A tyrosine projects from a helix in the middle of the binding site, with an arginine, a glutamate and several lysines around it. The target is a helix-turn-helix (HTH) domain-containing protein from Bacteroidota, possibly just one domain of it, and the binder is a nanobody.

Target sequence: MTTDIFDRIRRIDLLIRMKGTGTAAELAERLGISRAQVYEYINLMKGLGAPIKYCKYRQSYFYNEEGKFYTCFIHKDAAVLEIPQLHD

Starting binder: QVQLQESGGGLVQAGGSLRLSCAASGGTVSRYDMGWFRQAPGKEREFVAASLSGDGSAYYADSVRGRFTISRDNAKNTVYLEMNSLKPEDTAVYYCAAVDSDGGTLSEPDDYDFWGQGTQVTVSS

Predicted starting complex, target first:
Amino acid sequence: MTTDIFDRIRRIDLLIRMKGTGTAAELAERLGISRAQVYEYINLMKGLGAPIKYCKYRQSYFYNEEGKFYTCFIHKDAAVLEIPQLHD
Amino acid sequence: QVQLQESGGGLVQAGGSLRLSCAASGGTVSRYDMGWFRQAPGKEREFVAASLSGDGSAYYADSVRGRFTISRDNAKNTVYLEMNSLKPEDTAVYYCAAVDSDGGTLSEPDDYDFWGQGTQVTVSS
């Protein structure tokens, strides 16, 4: 696989926040992965705490609560430091 | 319109094993994402396991992972739930469910359109 799993999670997160994923099959086609892999990513993200739901009328996954995924290392003293990759 | 009929429930001693069957009619199980749910008295229906149409990928609730196995027999148009190392906490009515694959997470009852009538599993200590 030529695409990093974290890059896939970032793309899925963006599409969920925009309510623009499509069905599992449509998302699979967009990402170039299987439908089974889409469910693996969705369930991985839910297991990490993401409040993902699916709306049959919109045909999209969405977050039931406001939030965002971060894929970065957080230092022990992170309360003093900003997370650098997400500020611009 | 697929119709689902569960069987294989019963009384079993803790640590024992049971295999539930979900026979389908009016449709072909290979076309559906299939799920097992359970409901104990006074509780909400909860996810147990799911199997995708196509490659048959399986997903399990944490409480049953490693103990339960979902499988398919397309020739018999049947889905199974093999339950090992049963605990009293597994006591519930077990339901088979199906959906024409589209979206969802497979782990929510609202993801599924077709339901069986359930089969009782009772695990005694």

All structures here are computed models, and all outcomes are predictions from them rather than measurements. Numbering runs sequentially along each chain, with no antibody scheme.

That tyrosine is target Y39. At the start, the binder's CDR2 loop lies against it and target A36 and E40, while CDR1 and CDR2 both meet target R35. CDR3 runs from target Y39 toward the target's Y61, K46, K53 and K56. Each design makes substitutions in the current lead, the best binder so far, and is compared with it.

## Design 1

How does L52F+Y59R rate as a change to the starting binder?

Result: Harmful, most likely. In CDR2, L52 rests against target A36 and Y39, while Y59 covers target Y39 and E40 and hydrogen-bonds to the target's A36 backbone. The variant cannot be placed reliably. A bulkier ring and a new charge may disturb this patch.

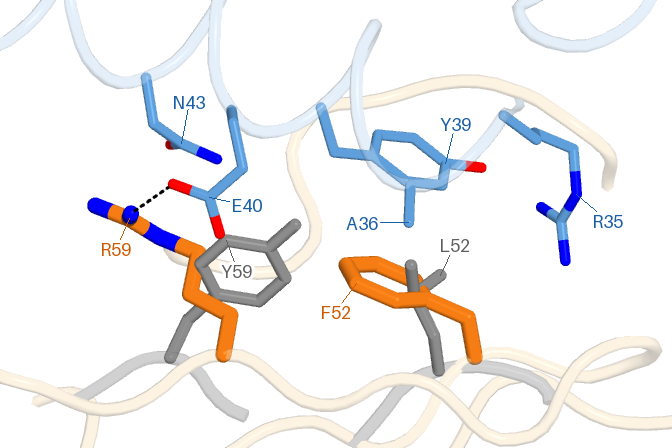
L52F+Y59R near target A36, Y39 and E40, with old side chains gray, new ones orange and target residues blue. Throughout, dashed lines are the polar contacts of just the one model drawn; the text follows the consensus of the predictions, so the two can differ.

## Design 2

Would the binder bind better or worse after S57V+E108D?

Result: Neither; predicted binding is similar. In CDR2, valine settles against target A36, which serine only grazes. In CDR3, the shorter aspartate keeps the salt bridge to target K53 but loses that to target K46. Binder D102 also loses its backbone hydrogen bond to target Y39. Gains and losses may cancel, and the starting binder stays the current lead.

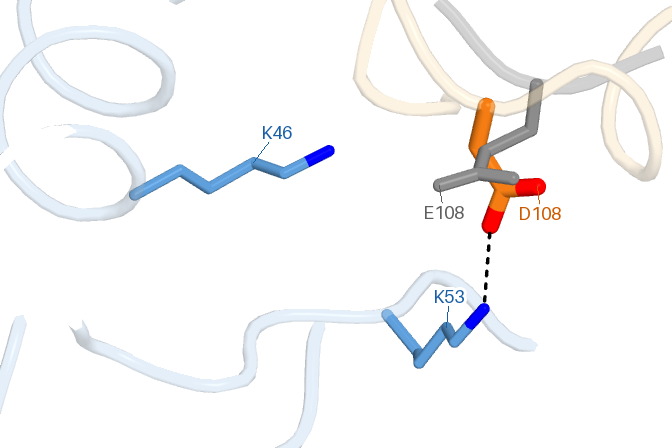
E108D beside target K46 and K53.

## Design 3

What does G103F+G104Y do to binding?

Result: It is predicted to weaken it. These CDR3 glycines make backbone hydrogen bonds, G103 to target Y39 and G104 to target Y61. The variant has no dependable modelled position. Adjacent aromatic rings may crowd a loop that approaches the target so closely.

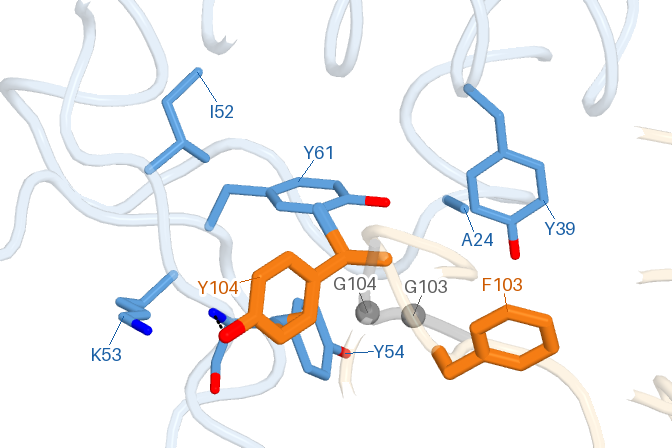
G103F+G104Y near target Y39, Y54 and Y61.

## Design 4

Does the T105Y+S107Q variant hold the target as well as before?

Result: No, it is expected to hold less well. In CDR3, T105 touches target I42 and K46, and both T105 and S107 hydrogen-bond to that lysine. The larger replacements may fit poorly, but the variant's placement is too uncertain to tell.

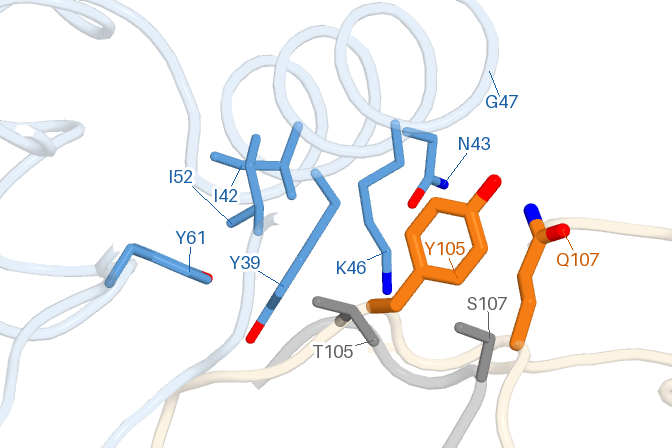
T105Y+S107Q near target I42, N43 and K46.

## Design 5

Does D33G+S53Y weaken or strengthen the binder's grip?

Result: Weakens it, by prediction. D33 in CDR1 forms a salt bridge with target R35, and S53 in CDR2 hydrogen-bonds to the same arginine. No trustworthy complex emerges, perhaps because both partners change together.

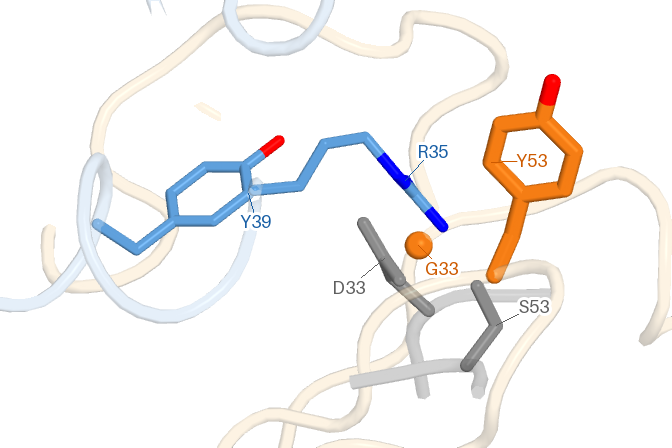
D33G+S53Y near target R35 and Y39.

## Design 6

How does G103Y+D113T rate as a modification?

Result: Probably harmful. It puts a ring where binder G103 bonds through its backbone to target Y39, and removes the CDR3 charge that pairs with target K56. Either could matter, and the binding position is left unresolved.

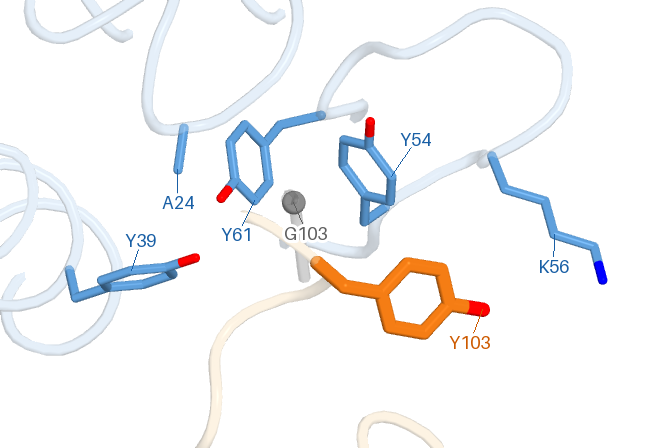
G103Y near target Y39, Y54 and Y61.

## Design 7

Would binding be better or worse after Y59W+S107F?

Result: Neither; it should be similar. Tryptophan covers target A36, Y39 and E40 without tyrosine's hydrogen bond. F107 trades serine's bond to target K46 for contact with target N43. Binder T105 loses its own bond to that lysine, and binder D102 exchanges its bond to target Y39 for contact with target T23. Added packing may offset the lost bonds. The current lead stays.

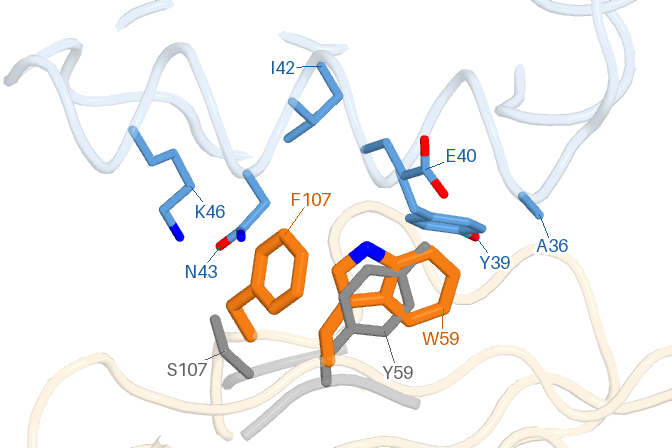
Y59W+S107F near target Y39, E40, N43 and K46.

## Design 8

What does L106S+D111E do to binding?

Result: It weakens predicted binding. In CDR3, L106 leans on target Y39, whereas D111 only brushes target K56. The variant finds no reliable position. Losing leucine's nonpolar surface is the likelier cause, though it is not tested alone.

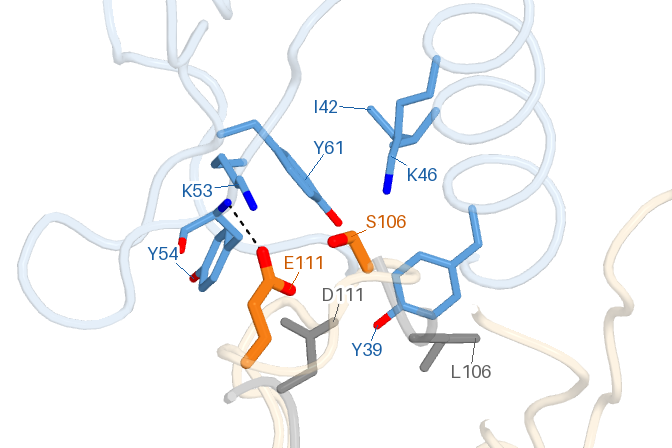
L106S+D111E near target Y39, K46 and K53.

## Design 9

Does the Y59F+E108D variant hold on as well as before?

Result: Yes, and it is predicted to hold better, becoming the current lead. F59 lies against target A36, Y39 and E40 without the hydroxyl that bonded to the target backbone. D108 again keeps the salt bridge to target K53 and drops that to target K46. The ring seems to matter more than its hydroxyl, but the contacts do not explain the gain.

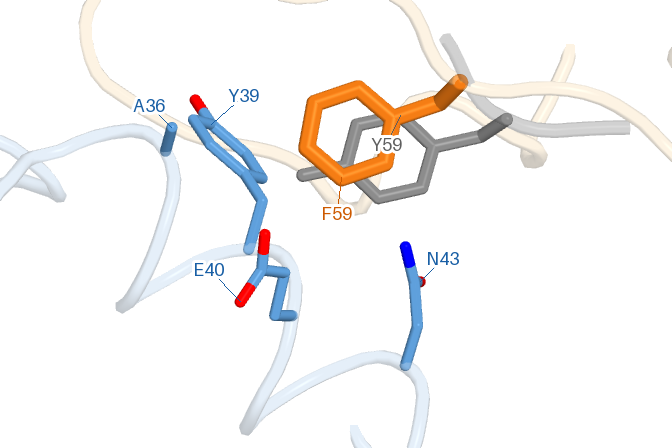
Y59F against target A36, Y39 and E40.

## Design 10

Does F59Y+G104V weaken or strengthen the grip?

Result: Weakens it greatly, by prediction. The tyrosine returns over target Y39 and E40, and a branched side chain replaces the glycine bonded to target Y61. The complex cannot be modelled with confidence. Since the starting binder accommodates Y59, suspicion falls more on the valine.

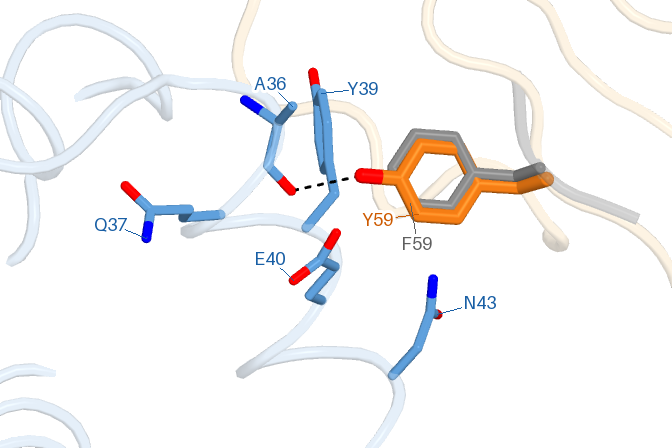
F59Y near target A36, Y39 and E40.

## Design 11

How does S57V+T105Q rate as a modification?

Result: Harmful, most likely. V57 again meets target A36. Q105 keeps the hydrogen bond to target K46 and adds one to the target's I52 backbone, but loses threonine's packing with target I42 and K46. Binder G104 gains a backbone bond to target Y39. Packing may count for more here than extra hydrogen bonds.

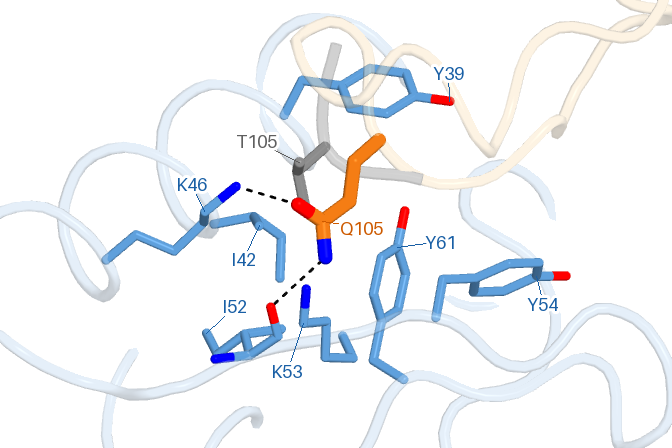
T105Q near target I42, K46 and I52.

## Design 12

Would the binder bind better or worse after D33N+S101V?

Result: Neither; predicted binding is about level. Uncharged N33 swaps the salt bridge with target R35 for a hydrogen bond to target Y39. In CDR3, S101 skims target R35, whereas valine rests on target K56. The new contacts may compensate for the lost charge pair. Neither substitution is kept.

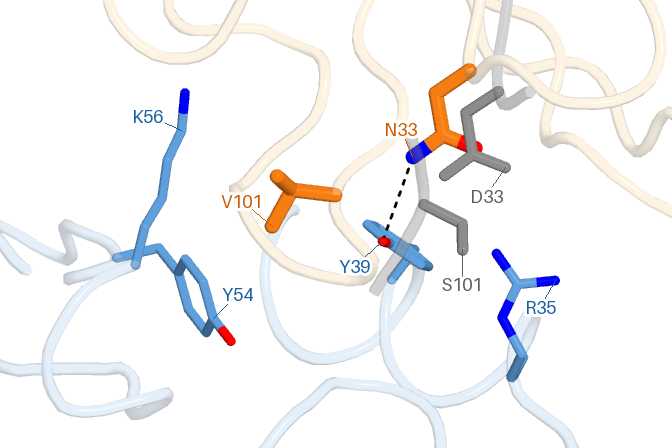
D33N+S101V near target R35, Y39 and K56.

## Design 13

What does R31T+G103D do to binding?

Result: It is expected to weaken it. Position 31 in CDR1 makes no lasting target contact either way. D103 hydrogen-bonds to target Y54 and touches target Y54 and K56, but glycine's backbone bond to target Y39 disappears. A side chain here may pull the loop out of its preferred path.

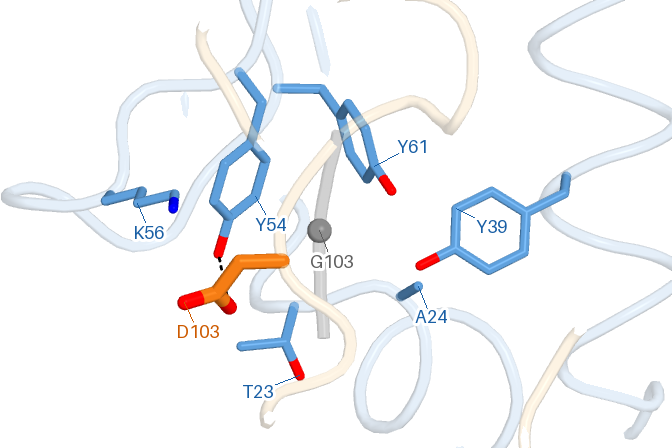
G103D near target Y39, Y54 and K56.

## Design 14

Does the S101V+G104I variant hold on as well as before?

Result: No, its predicted hold is far weaker. S101 grazes target R35, but V101 finds no stable partner. I104 keeps the backbone bond to target Y61 and presses against target Y39. The loop may accommodate this bulk poorly, though the contacts alone do not explain so large a drop.

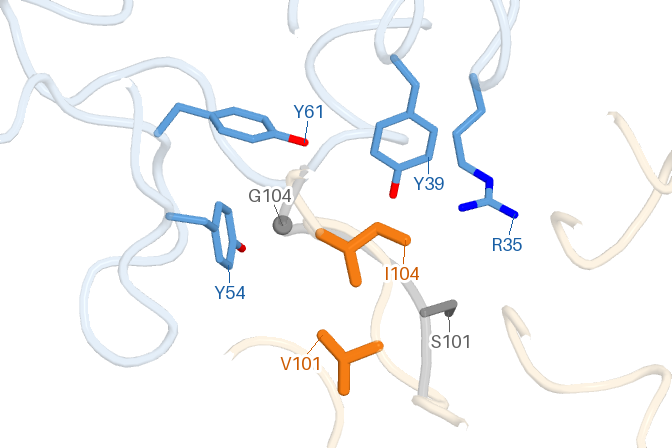
S101V+G104I near target R35, Y39 and Y61.

## Design 15

Does D33Y+G104A weaken or strengthen the grip?

Result: Weakens it, by prediction. Y33 replaces the salt bridge to target R35 with a hydrogen bond and leans on target Y39. A104 keeps the backbone bond to target Y61. Binder F59 leaves target A36, and binder D113 loses its salt bridge to target K56, suggesting a small shift across the interface.

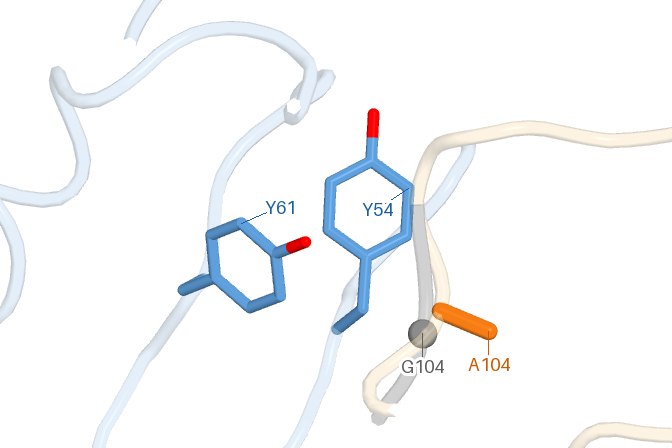
G104A beside target Y54 and Y61.

## Design 16

How does V99S+T105I rate as a modification?

Result: Beneficial, most likely, and it becomes the current lead. T105 touches target I42 and K46 and hydrogen-bonds to the latter. Isoleucine gives up that bond and nestles among target K46, I52, K53 and Y61. Lysine stems are nonpolar, so this patch plausibly suits a hydrophobic side chain. In CDR3, S99 loses valine's faint contact with target K56, and binder L52 slips off target R35. The isoleucine looks responsible, but is not tested alone.

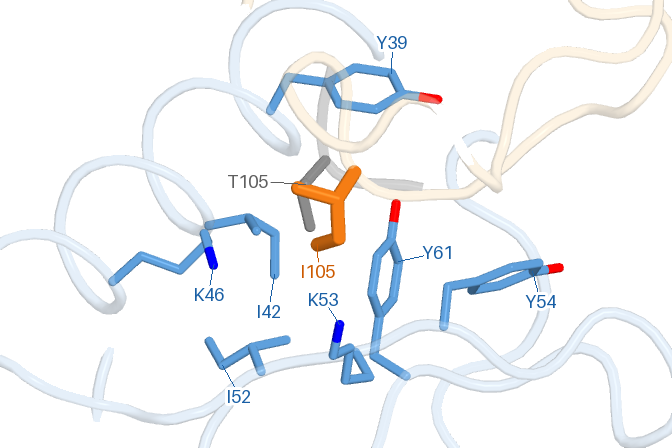
T105I among target K46, I52, K53 and Y61.

## Design 17

Would binding be better or worse after D33W+F59W?

Result: Much worse, by prediction. W59 covers target A36, Y39 and E40 as phenylalanine does. W33 loses the salt bridge to target R35 and gains no lasting contact. Binder D102 also loses the packing and hydrogen bond it has at target A25 in the current lead. Design 7 tolerates W59, which points toward W33, although the backgrounds differ.

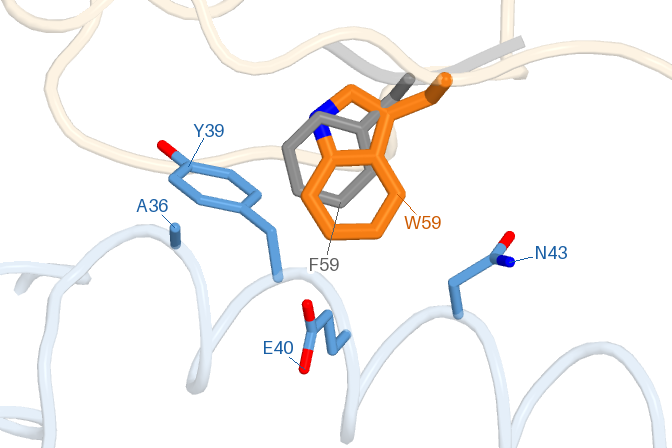
F59W against target A36, Y39 and E40.

## Design 18

What does D55M+D110W do to binding?

Result: It sharply weakens predicted binding. In CDR2, M55 loses aspartate's slight contact with target A36. In CDR3, W110 just reaches target K56, where aspartate has no lasting partner. Binder D102 gains a backbone bond to target Y54. These contacts do not explain the drop; removing negative charge facing a lysine-rich site is one possibility.

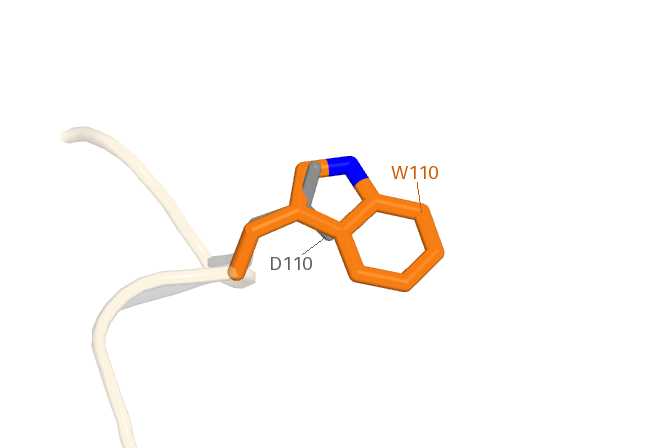
D110W, with no target residue close enough to be drawn.

## Design 19

On the current lead, does the S101V+G104I variant hold on as well as before?

Result: Yes, and it is predicted to hold better, so both substitutions are kept. S101 by now touches target K56, and valine extends that contact to target Y54. I104 only brushes target Y39, Y54 and Y61, and the backbone bond to target Y61 passes to binder G103. Binder D102 moves its packing from target A25 to A24 and gains a backbone bond to target Y54. Binder F59 leaves target A36, and binder D113 loses its bridge to target K56.

The same pair fares far worse in design 14. Only V99S+T105I separates the backgrounds, so it probably lets CDR3 settle differently.

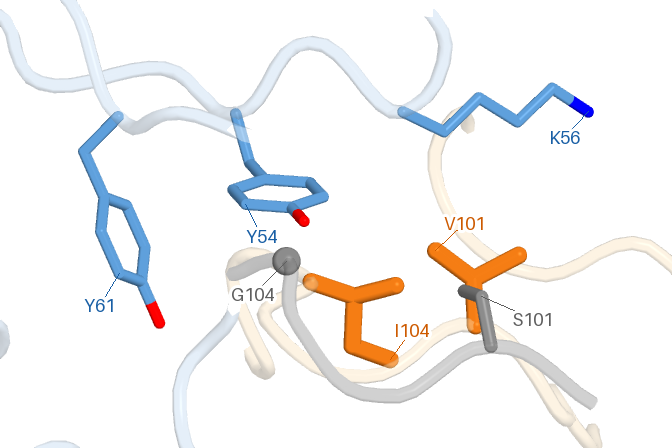
S101V+G104I near target Y54, K56 and Y61.

## What does this target want from a binder?

Design 19 is the best overall, with a confidently modelled interface and far better predicted binding than the start. It carries Y59F+V99S+S101V+G104I+T105I+E108D.

Final binder: QVQLQESGGGLVQAGGSLRLSCAASGGTVSRYDMGWFRQAPGKEREFVAASLSGDGSAFYADSVRGRFTISRDNAKNTVYLEMNSLKPEDTAVYYCAASDVDGIILSDPDDYDFWGQGTQVTVSS

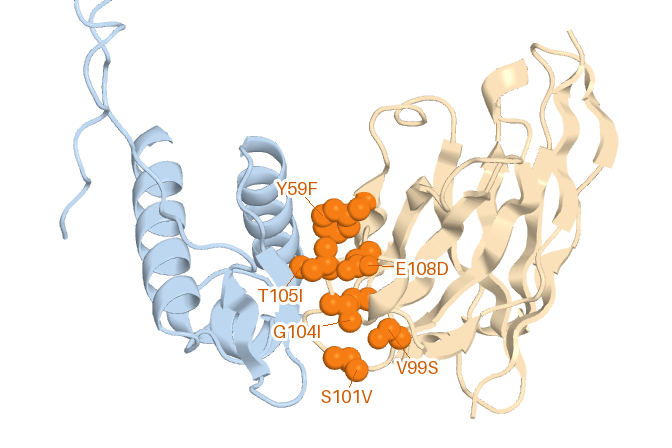
The whole final complex, with the target pale blue, the binder pale orange and the side chains that differ from the start as orange spheres.

The predictions favor nonpolar cover for target Y39, supplied by binder L52, F59 and L106. They also favor branched hydrophobic side chains in CDR3: binder I105 among target K46, I52, K53 and Y61, and binder V101 against target Y54 and K56.

Polar groups complete the modelled interface. Binder D33, S53 and D102 meet target R35, with D102 also contacting target T23, A24, A25 and Y54. Binder D108 pairs with target K53. Glycine suits binder position 103, whose backbone bonds to target Y39 and Y61; every design replacing it fares worse.

The predictions disfavor designs with glycine or large rings at binder position 33, tyrosine or glutamine at 105, serine at 106, or hydrophobic replacements for both binder D55 and D110. A side chain at 104 appears in an improved design only with V101, and only once S99 and I105 are present. Because substitutions come in pairs, these preferences are inferences, best judged in the context of the whole loop.